Student: The target is an HPt domain-containing protein from Azospirillum: MSEPQADLLDEEQVSLLLEVLTAEDWDASVAGFTDNGRKTVDRLIAQASAGEPHDRTAHTLKGTALNLGAAALGRLAKELEHAPSADVVAQADHLCDLLERSLAALRTCKPIDV

The starting antibody Fv, numbered sequentially along each chain, is: VH: EVQLVQSGAEVKKPGASVKVSCKASGYTFTSNFIHWVRQAPGQGLEWIGGIDPKNGKAIYRRKFQGRVTMTADTSTSTVYMELSSLRSEDTAVYYCARTAEFELAYWGQGTLVTVSS VL: DVQVTQSPSSLSASVGDRVTITCRSSQSHPKFRLDYFLSWYLHKPGKAPQLLIYEVSNRASGVPDRFSGSGSGTDFTLTISSLQPEDFATYYCMQIYLFSFTFGQGTKVEIK

Predicted structure:
Amino acid sequence: MSEPQADLLDEEQVSLLLEVLTAEDWDASVAGFTDNGRKTVDRLIAQASAGEPHDRTAHTLKGTALNLGAAALGRLAKELEHAPSADVVAQADHLCDLLERSLAALRTCKPIDV
Amino acid sequence: EVQLVQSGAEVKKPGASVKVSCKASGYTFTSNFIHWVRQAPGQGLEWIGGIDPKNGKAIYRRKFQGRVTMTADTSTSTVYMELSSLRSEDTAVYYCARTAEFELAYWGQGTLVTVSS
Amino acid sequence: DVQVTQSPSSLSASVGDRVTITCRSSQSHPKFRLDYFLSWYLHKPGKAPQLLIYEVSNRASGVPDRFSGSGSGTDFTLTISSLQPEDFATYYCMQIYLFSFTFGQGTKVEIK
């Protein structure tokens, strides 16, 4: 299931962050989320594929995504948190695609001060 | 301590069915799938399928689809694997196993199933 | 479907020898790393398989330091630095990909 492009980010949350962060701090936050987000998505898919509990990993993805304003990713993570493993596996490609689109969108956001 | 204890050896005729049990202890039974792996004489390890004890739904390797049924009984913390229409090539040691960190970390002791005329 | 190919199929070695076993996966996933999905097992007749290495290179609890794993992408290696009498067994790699559990064909390590 594809998310509309306009719903990818929580613009209010991103705007609040951009008001308080320097360009360097924002770039560092997005870079940190890029690394941790990819690892968390990989772990979530691996847990579901192996038939292991995945709820804590989905919960972590939800929290970190929402905190940085990646709203669509946060909503999918919330849906997957208590979903059967088969549903997580069925959505693995979508989850990976949504993560990368969310990261790309976050990278285009820039604080006013350069 | 995670333990998986299986039922004893079985001798069956071609065309019959066999049902092997796997009793789990030492963890929350419904938190993890139980997987089944077999090894025929002179052959390698072969994954058969796995079952989610929380909802009773199983996933089977395509090769076994239609001949295998896995069930779970949460009241006894036991998983069953039933293989029907047995053939001589189904002679094998059957293992139940549970994953940890994406690997089959906990194994039952194995159940020898012999299919002979 | 993922296919996993081990080499060699068997080998003869003496106590103290260095042994190297390789595993090649047919699958390279474009969107997430396969390193989380590759493990190594030891199997002796009459006993359950024993996990040796998980996530390519991490030793399972209680596994001696002489066992090590390495690799990335589609090519992986298990090394036994100094073979001990208890190490004569059959070794398998295994890969999990989207509910597909695929074992390599196995490598039998025999006493010379």
């Amino acid at each position: 299931m594809s998310e509309p492009q306009a719903d990818l980010l929580d613009e209010e949350q991103v705007s609040l962050l951009l008001e308080v962060l320097t360009a360097e701090d924002w770039d560092a936050s997005v870079a940190g989320f890029t690394d941790n987000g990819r690892k968390t998505v990989d772990r979530l898919i691996a847990q579901a594929s192996a038939g292991e509990p995945h709820d804590r990993t989905a919960h972590t993805l939800k929290g970190t995504a929402l905190n940085l304003g990646a709203a669509a990713l946060g909503r999918l993570a919330k849906e997957l948190e208590h979903a059967p493993s088969a549903d997580v596996v069925a959505q693995a490609d979508h989850l990976c695609d949504l993560l990368e689109r969310s990261l790309a969108a976050l990278r285009t956001c820039k604080p006013i001060d350069v | 301590e995670v333990q998986l204890v299986q039922s004893g050896a079985e001798v069956k005729k071609p065309g019959a069915s066999v049902k092997v049990s796997c009793k789990a202890s030492g963890y929350t039974f419904t938190s993890n799938f139980i997987h089944w792996v077999r090894q025929a004489p002179g052959q390698g390890l072969e994954w058969i399928g796995g079952i989610d004890p929380k909802n009773g739904k199983a996933i089977y390797r395509r090769k076994f689809q239609g001949r295998v049924t896995m069930t779970a009984d949460t009241s006894t913390s036991t998983v069953y694997m039933e293989l029907s229409s047995l053939r001589s090539e189904d002679t094998a040691v059957y293992y139940c196993a549970r994953t940890a960190e994406f690997e089959l970390a906990y194994w039952g002791q194995g159940t020898l199933v012999t299919v002979s005329s | 479907d993922v296919q996993v190919t081990q080499s060699p199929s068997s080998l003869s070695a003496s106590v103290g020898d260095r042994v190297t076993i390789t595993c090649r996966s047919s699958q390279s996933h474009p969107k997430f790393r396969l390193d989380y999905f590759l493990s190594w097992y030891l199997h002796k007749p009459g006993k359950a398989p024993q996990l040796l290495i998980y996530e390519v290179s991490n030793r399972a609890s209680g596994v001696p330091d002489r066992f090590s794993g390495s690799g990335s992408g589609t090519d992986f290696t298990l090394t036994i630095s100094s073979l001990q009498p208890e190490d004569f067994a059959t070794y398998y790699c295994m890969q999990i990909y989207l509910f597909s559990f695929t074992f390599g064909q196995g490598t039998k390590v025999e006493i010379k």

Tutor: Every structure and binding effect here is computed, not measured.

Student: Is the variant with heavy-chain S31D and light-chain F99M a stronger or weaker binder than the starting template?

Tutor: Neither; it is predicted to be about on par. Asp31 rests against target Pro53, which serine only grazed. Met99 keeps phenylalanine's contacts with target Ser49, Ser85, Ala86 and Val89 but loses Ala48. Elsewhere, light-chain contacts form with target Asp42 and Ile45, while heavy-chain Glu101 loses its salt bridge to target Arg43. These changes may cancel, and the template stays.

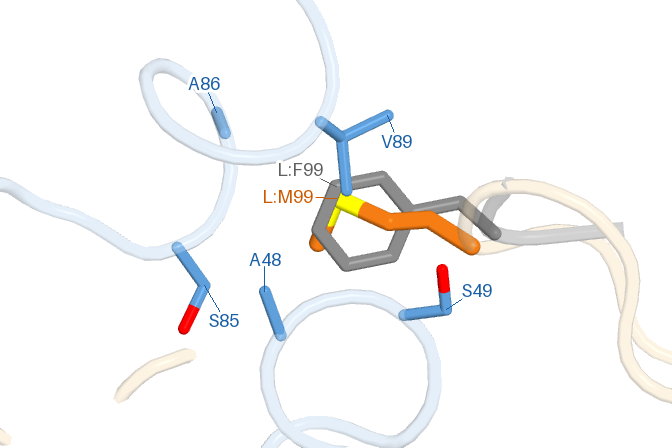
Light-chain F99M beside target Ala48, Ser49, Ser85, Ala86 and Val89, with the old side chain gray, the new one orange and target residues blue. In every panel, a dashed line is a polar contact in that particular model; the discussion ignores those that don't recur across predictions.

Student: Is heavy-chain N32K/A100N harmful or helpful to the complex?

Tutor: Very harmful, by prediction. Asn32 brushed the target's Gly51–Pro53 loop, and the Ala100 backbone hydrogen-bonded to target Glu52. The variant has no reliable modelled structure, so contacts cannot explain the drop, and neither edit can be singled out.

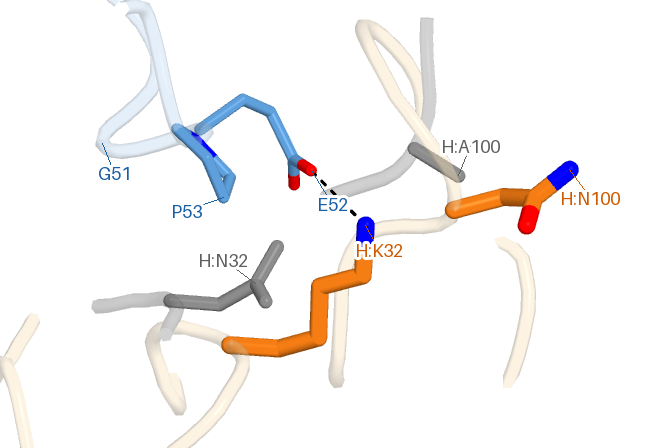
Heavy-chain N32K/A100N with target Gly51, Glu52 and Pro53.

Student: What is the expected effect of heavy-chain E103A on binding?

Tutor: It is expected to enhance binding greatly, and this variant becomes the template. Both glutamate and alanine make only glancing contact with target Glu52, and the salt bridge from heavy-chain Glu101 to target Arg43 disappears, so contacts alone don't explain the gain. Plausibly, removing a negative charge near Glu52 relieves repulsion.

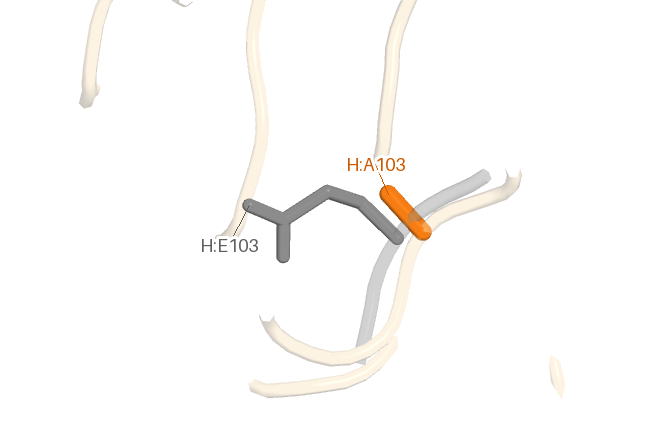
Heavy-chain E103A, with no target residue close enough to be drawn.

Student: Evaluate heavy-chain N55F/T99F: better binder, worse binder, or equivalent?

Tutor: A far worse binder, as computed. Asn55 hardly reached target Pro84, but Thr99 hydrogen-bonded to target Glu52 and the Ala50 backbone. No trustworthy pose emerges for the variant. Phenylalanine is much larger than threonine and lacks its hydroxyl, so T99F is the likelier cause, though this pair doesn't isolate it.

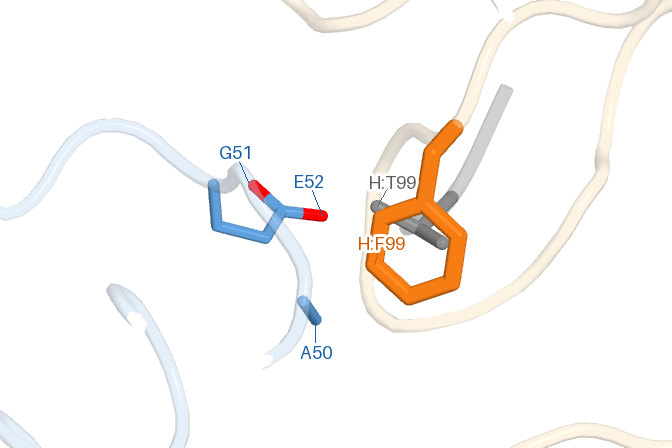
Heavy-chain T99F with target Ala50, Gly51 and Glu52.

Student: Tighter or looser binding after heavy-chain N32Y and light-chain Y97G?

Tutor: Tighter in the prediction, and both edits join the template. Tyr32 lies against target Glu52 and Pro53, which asparagine only skimmed; aromatic rings often pack well on proline. Tyr97 had no lasting target contact, and Gly97 just grazes target Ser49. Nearby, light-chain Leu34 gains contact with target Ala46, and light-chain Phe37 with target Asp42 and Arg43, while light-chain Ile96 eases off target Ser49 and Ala50. Either edit could be responsible.

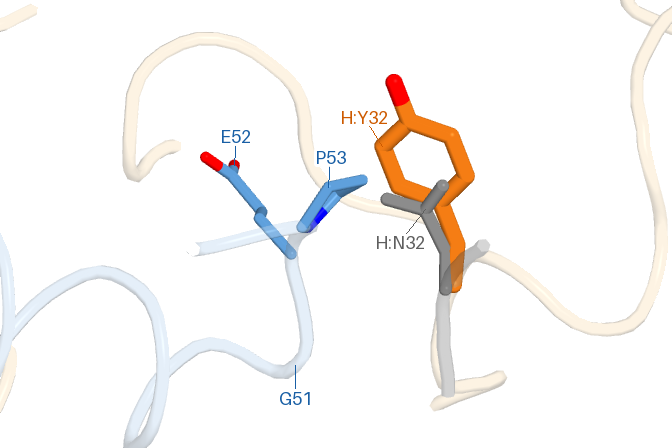
Heavy-chain N32Y with target Gly51, Glu52 and Pro53.

Student: Relative to the template, is the variant with heavy-chain T99L and light-chain F101Y a tighter or looser binder?

Tutor: It is predicted to be much looser. Leu99 touches target Ala50 and Glu52 but cannot make threonine's side-chain hydrogen bonds, and heavy-chain Ala100 loses its backbone bond to Glu52. Tyr101 keeps phenylalanine's contact with Ala50 and adds hydrogen bonds to the target backbone at Ser49 and Ala50. These apparently fail to compensate, although the tyrosine could carry its own cost.

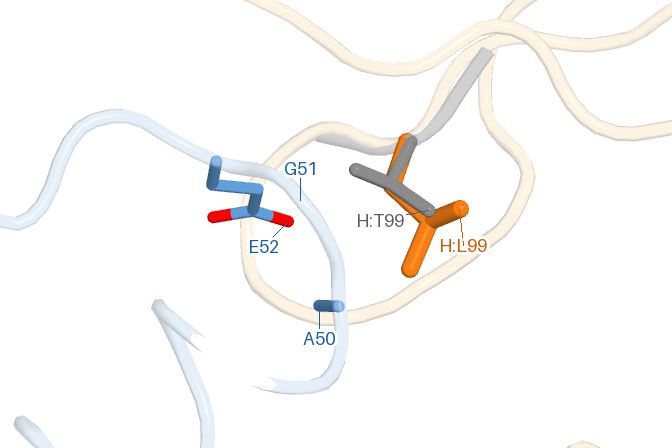
Heavy-chain T99L with target Ala50, Gly51 and Glu52.

Student: Is the heavy-chain Y32W/E101S variant stronger or weaker than the template?

Tutor: Neither; modelled binding is about level, so the template stays. Trp32 covers target Glu52 and Pro53 as tyrosine did. Ser101 keeps glutamate's hydrogen bond to target Glu52, which comes from the backbone and so probably depends little on the side chain.

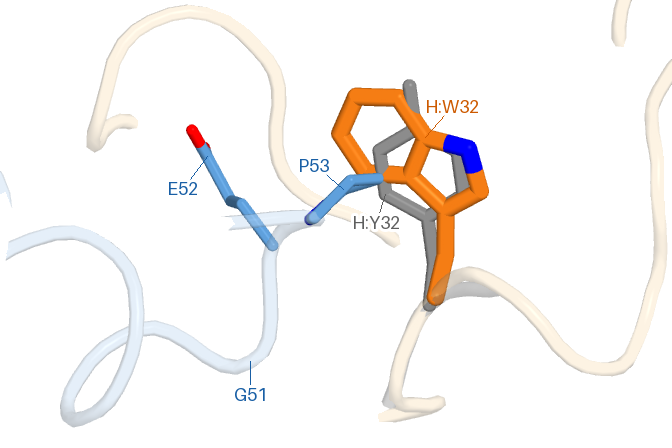
Heavy-chain Y32W with target Gly51, Glu52 and Pro53.

Student: Is light-chain R33Q/Y36F harmful or helpful?

Tutor: Roughly neutral, by prediction, and neither edit is kept. Gln33 retains arginine's backbone hydrogen bond to target Asp42. Phe36 loses both tyrosine's hydrogen bond and its packing with that aspartate, suggesting that those contacts contribute little.

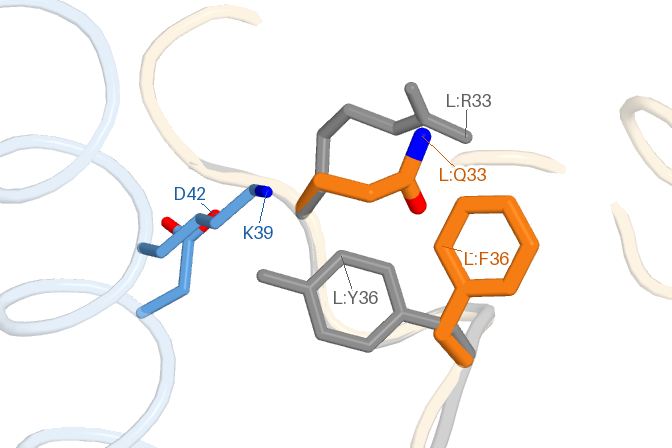
Light-chain R33Q/Y36F with target Lys39 and Asp42.

Student: What effect is expected from heavy-chain T99H/A103V?

Tutor: It is expected to diminish binding sharply. His99 still hydrogen-bonds to target Glu52 but lacks threonine's bond to the Ala50 backbone. Heavy-chain His35 and Ala100 also lose their bonds to target Ala50 and Glu52, respectively. Val103, like alanine, scarcely meets Glu52. The bulkier histidine may disturb this network, though valine could share the blame.

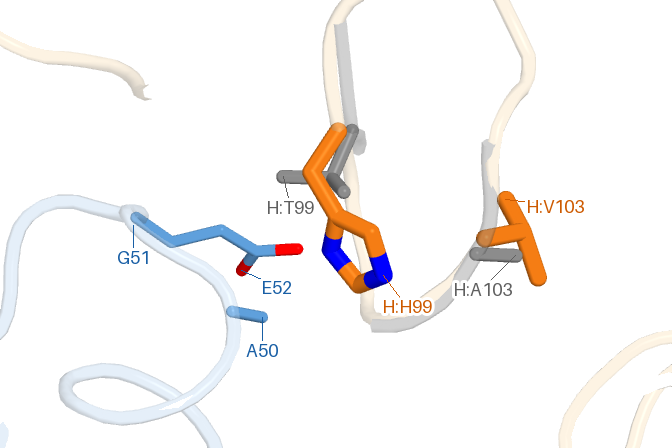
Heavy-chain T99H/A103V with target Ala50, Gly51 and Glu52.

Student: Evaluate heavy-chain F102M with light-chain I96L: better, worse, or equivalent?

Tutor: A better predicted binder, and both edits enter the template. Met102 keeps phenylalanine's packing against target Arg43, Ala46 and Gln47 and its backbone bond to Glu52, and also reaches Ala50. Leu96 settles against target Ala46, Ser49 and Ala50, where isoleucine only brushed the latter two. Flexible methionine and differently branched leucine may fit this helix's small side chains more closely, but their contributions cannot be separated.

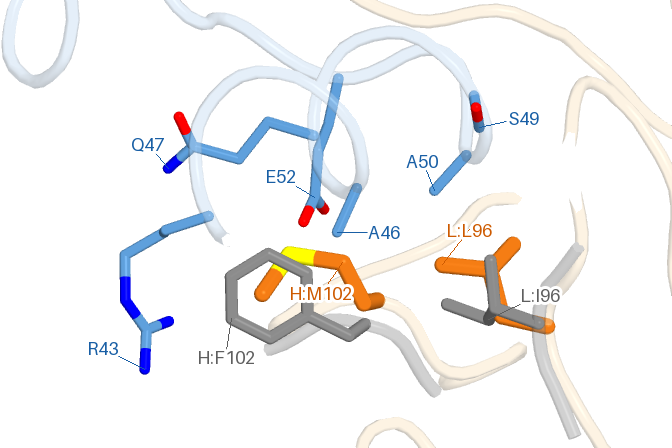
Heavy-chain F102M and light-chain I96L with target Arg43, Ala46, Gln47, Ser49, Ala50 and Glu52.

Student: Tighter or looser after heavy-chain Y32T/M102W?

Tutor: Looser, as modelled. Thr32 only skims the target loop where tyrosine lay against Glu52 and Pro53. Trp102 keeps methionine's other contacts but misses target Ala50. Each edit gives up packing, so both may contribute.

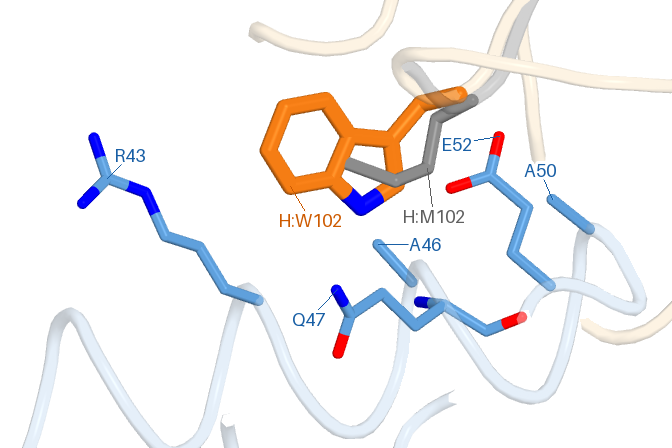
Heavy-chain M102W with target Arg43, Ala46, Gln47, Ala50 and Glu52.

Student: Relative to the template, is light-chain F99M alone tighter or looser?

Tutor: Neither; predicted affinity roughly matches, so phenylalanine stays. Met99 preserves the backbone hydrogen bond to target Ser49 and the packing on Ser49, Ala86 and Val89, losing Ser85. This patch seems to accept either hydrophobic side chain.

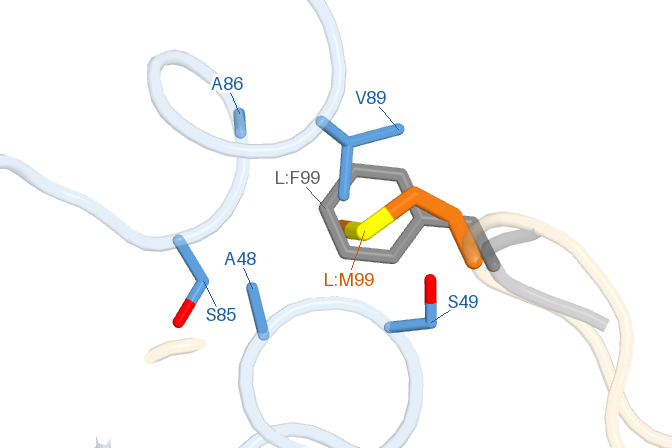
Light-chain F99M with target Ala48, Ser49, Ser85, Ala86 and Val89.

Student: Is the variant with heavy-chain S31G and light-chain Y36R stronger or weaker?

Tutor: About on par in the prediction, leaving the template unchanged. Gly31, like serine, hardly touches the target loop. Arg36 replaces tyrosine's hydrogen bond to target Asp42 with a salt bridge and bonds to the target Lys39 backbone. It also sits near target Arg43, whose like charge may offset those gains.

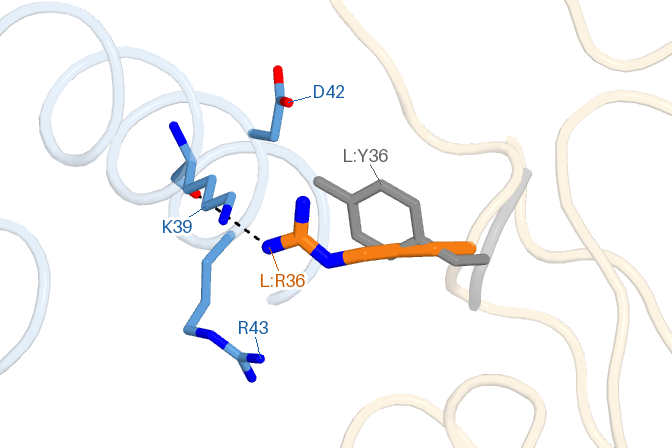
Light-chain Y36R with target Lys39, Asp42 and Arg43.

Student: Is heavy-chain N55F with light-chain Y36T harmful or helpful?

Tutor: Neither; the computed effect is roughly neutral, and the template stands. Phe55 rests on target Pro84, which asparagine merely grazed, while Thr36 loses tyrosine's bond to target Asp42. Both effects may be small, or they may cancel. Tolerance of N55F here further implicates T99F in the earlier pair.

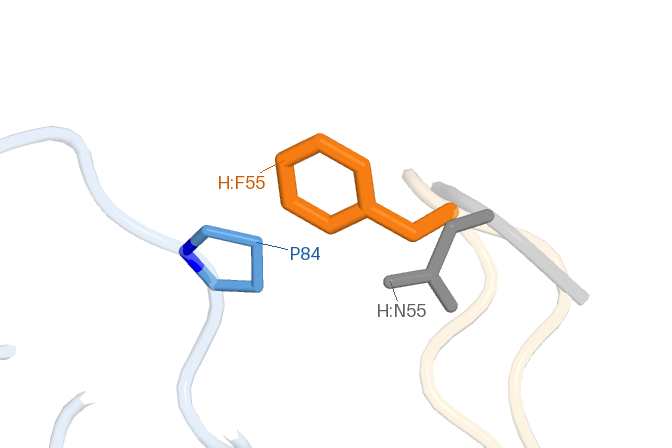
Heavy-chain N55F with target Pro84.

Student: What is the expected effect of light-chain F32E?

Tutor: Essentially no effect on binding is expected, so it isn't kept. Glu32 retains phenylalanine's contacts with target Ile45, Ala92 and Cys96, and adds packing and a hydrogen bond to the backbone of target Asp93. The nearness of two negative charges, and the loss of light-chain Arg33's bond to target Asp42, may balance that.

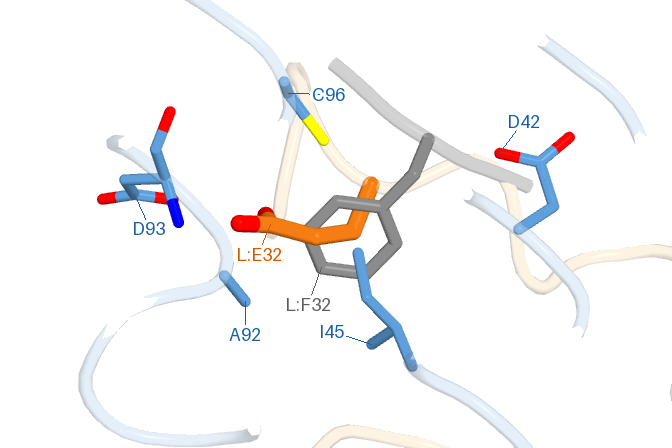
Light-chain F32E with target Asp42, Ile45, Ala92, Asp93 and Cys96.

Student: Which design is best overall?

Tutor: The one carrying heavy-chain N32Y/F102M/E103A and light-chain I96L/Y97G, predicted to bind far better than the start, with a confidently modelled interface: VH: EVQLVQSGAEVKKPGASVKVSCKASGYTFTSYFIHWVRQAPGQGLEWIGGIDPKNGKAIYRRKFQGRVTMTADTSTSTVYMELSSLRSEDTAVYYCARTAEMALAYWGQGTLVTVSS VL: DVQVTQSPSSLSASVGDRVTITCRSSQSHPKFRLDYFLSWYLHKPGKAPQLLIYEVSNRASGVPDRFSGSGSGTDFTLTISSLQPEDFATYYCMQLGLFSFTFGQGTKVEIK

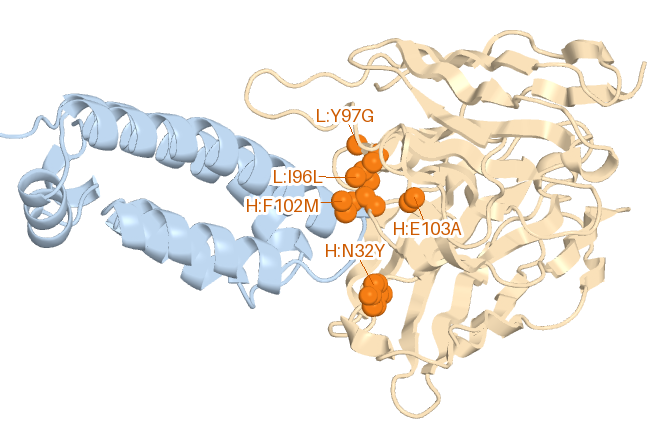
The final complex, with the target pale blue, the binder pale orange and side chains that differ from the start as orange spheres.

Student: What does this target want from a binder?

Tutor: The predictions favor hydrogen bonds to the target's Ala50–Glu52 stretch, from the side chains of heavy-chain His35 and Thr99 and the backbone at heavy-chain 33, 101 and 102. Around these, they favor an aromatic ring at heavy-chain 32 against target Pro53, and heavy-chain Met102 with light-chain Leu96 against target Ala46 and Ala50. Light-chain 99 takes phenylalanine or methionine near target Val89. Light-chain Gly97 belongs to the best design, but its own contribution is unknown.

They disfavor glutamate at heavy-chain 103, where alanine alone brings a large gain. Larger replacements for heavy-chain Thr99 also look best avoided: every variant with one fares far worse, though each carries a second edit. Extra contacts at heavy-chain 31 and 55 or light-chain 32 and 36 bring no clear predicted benefit in these variants.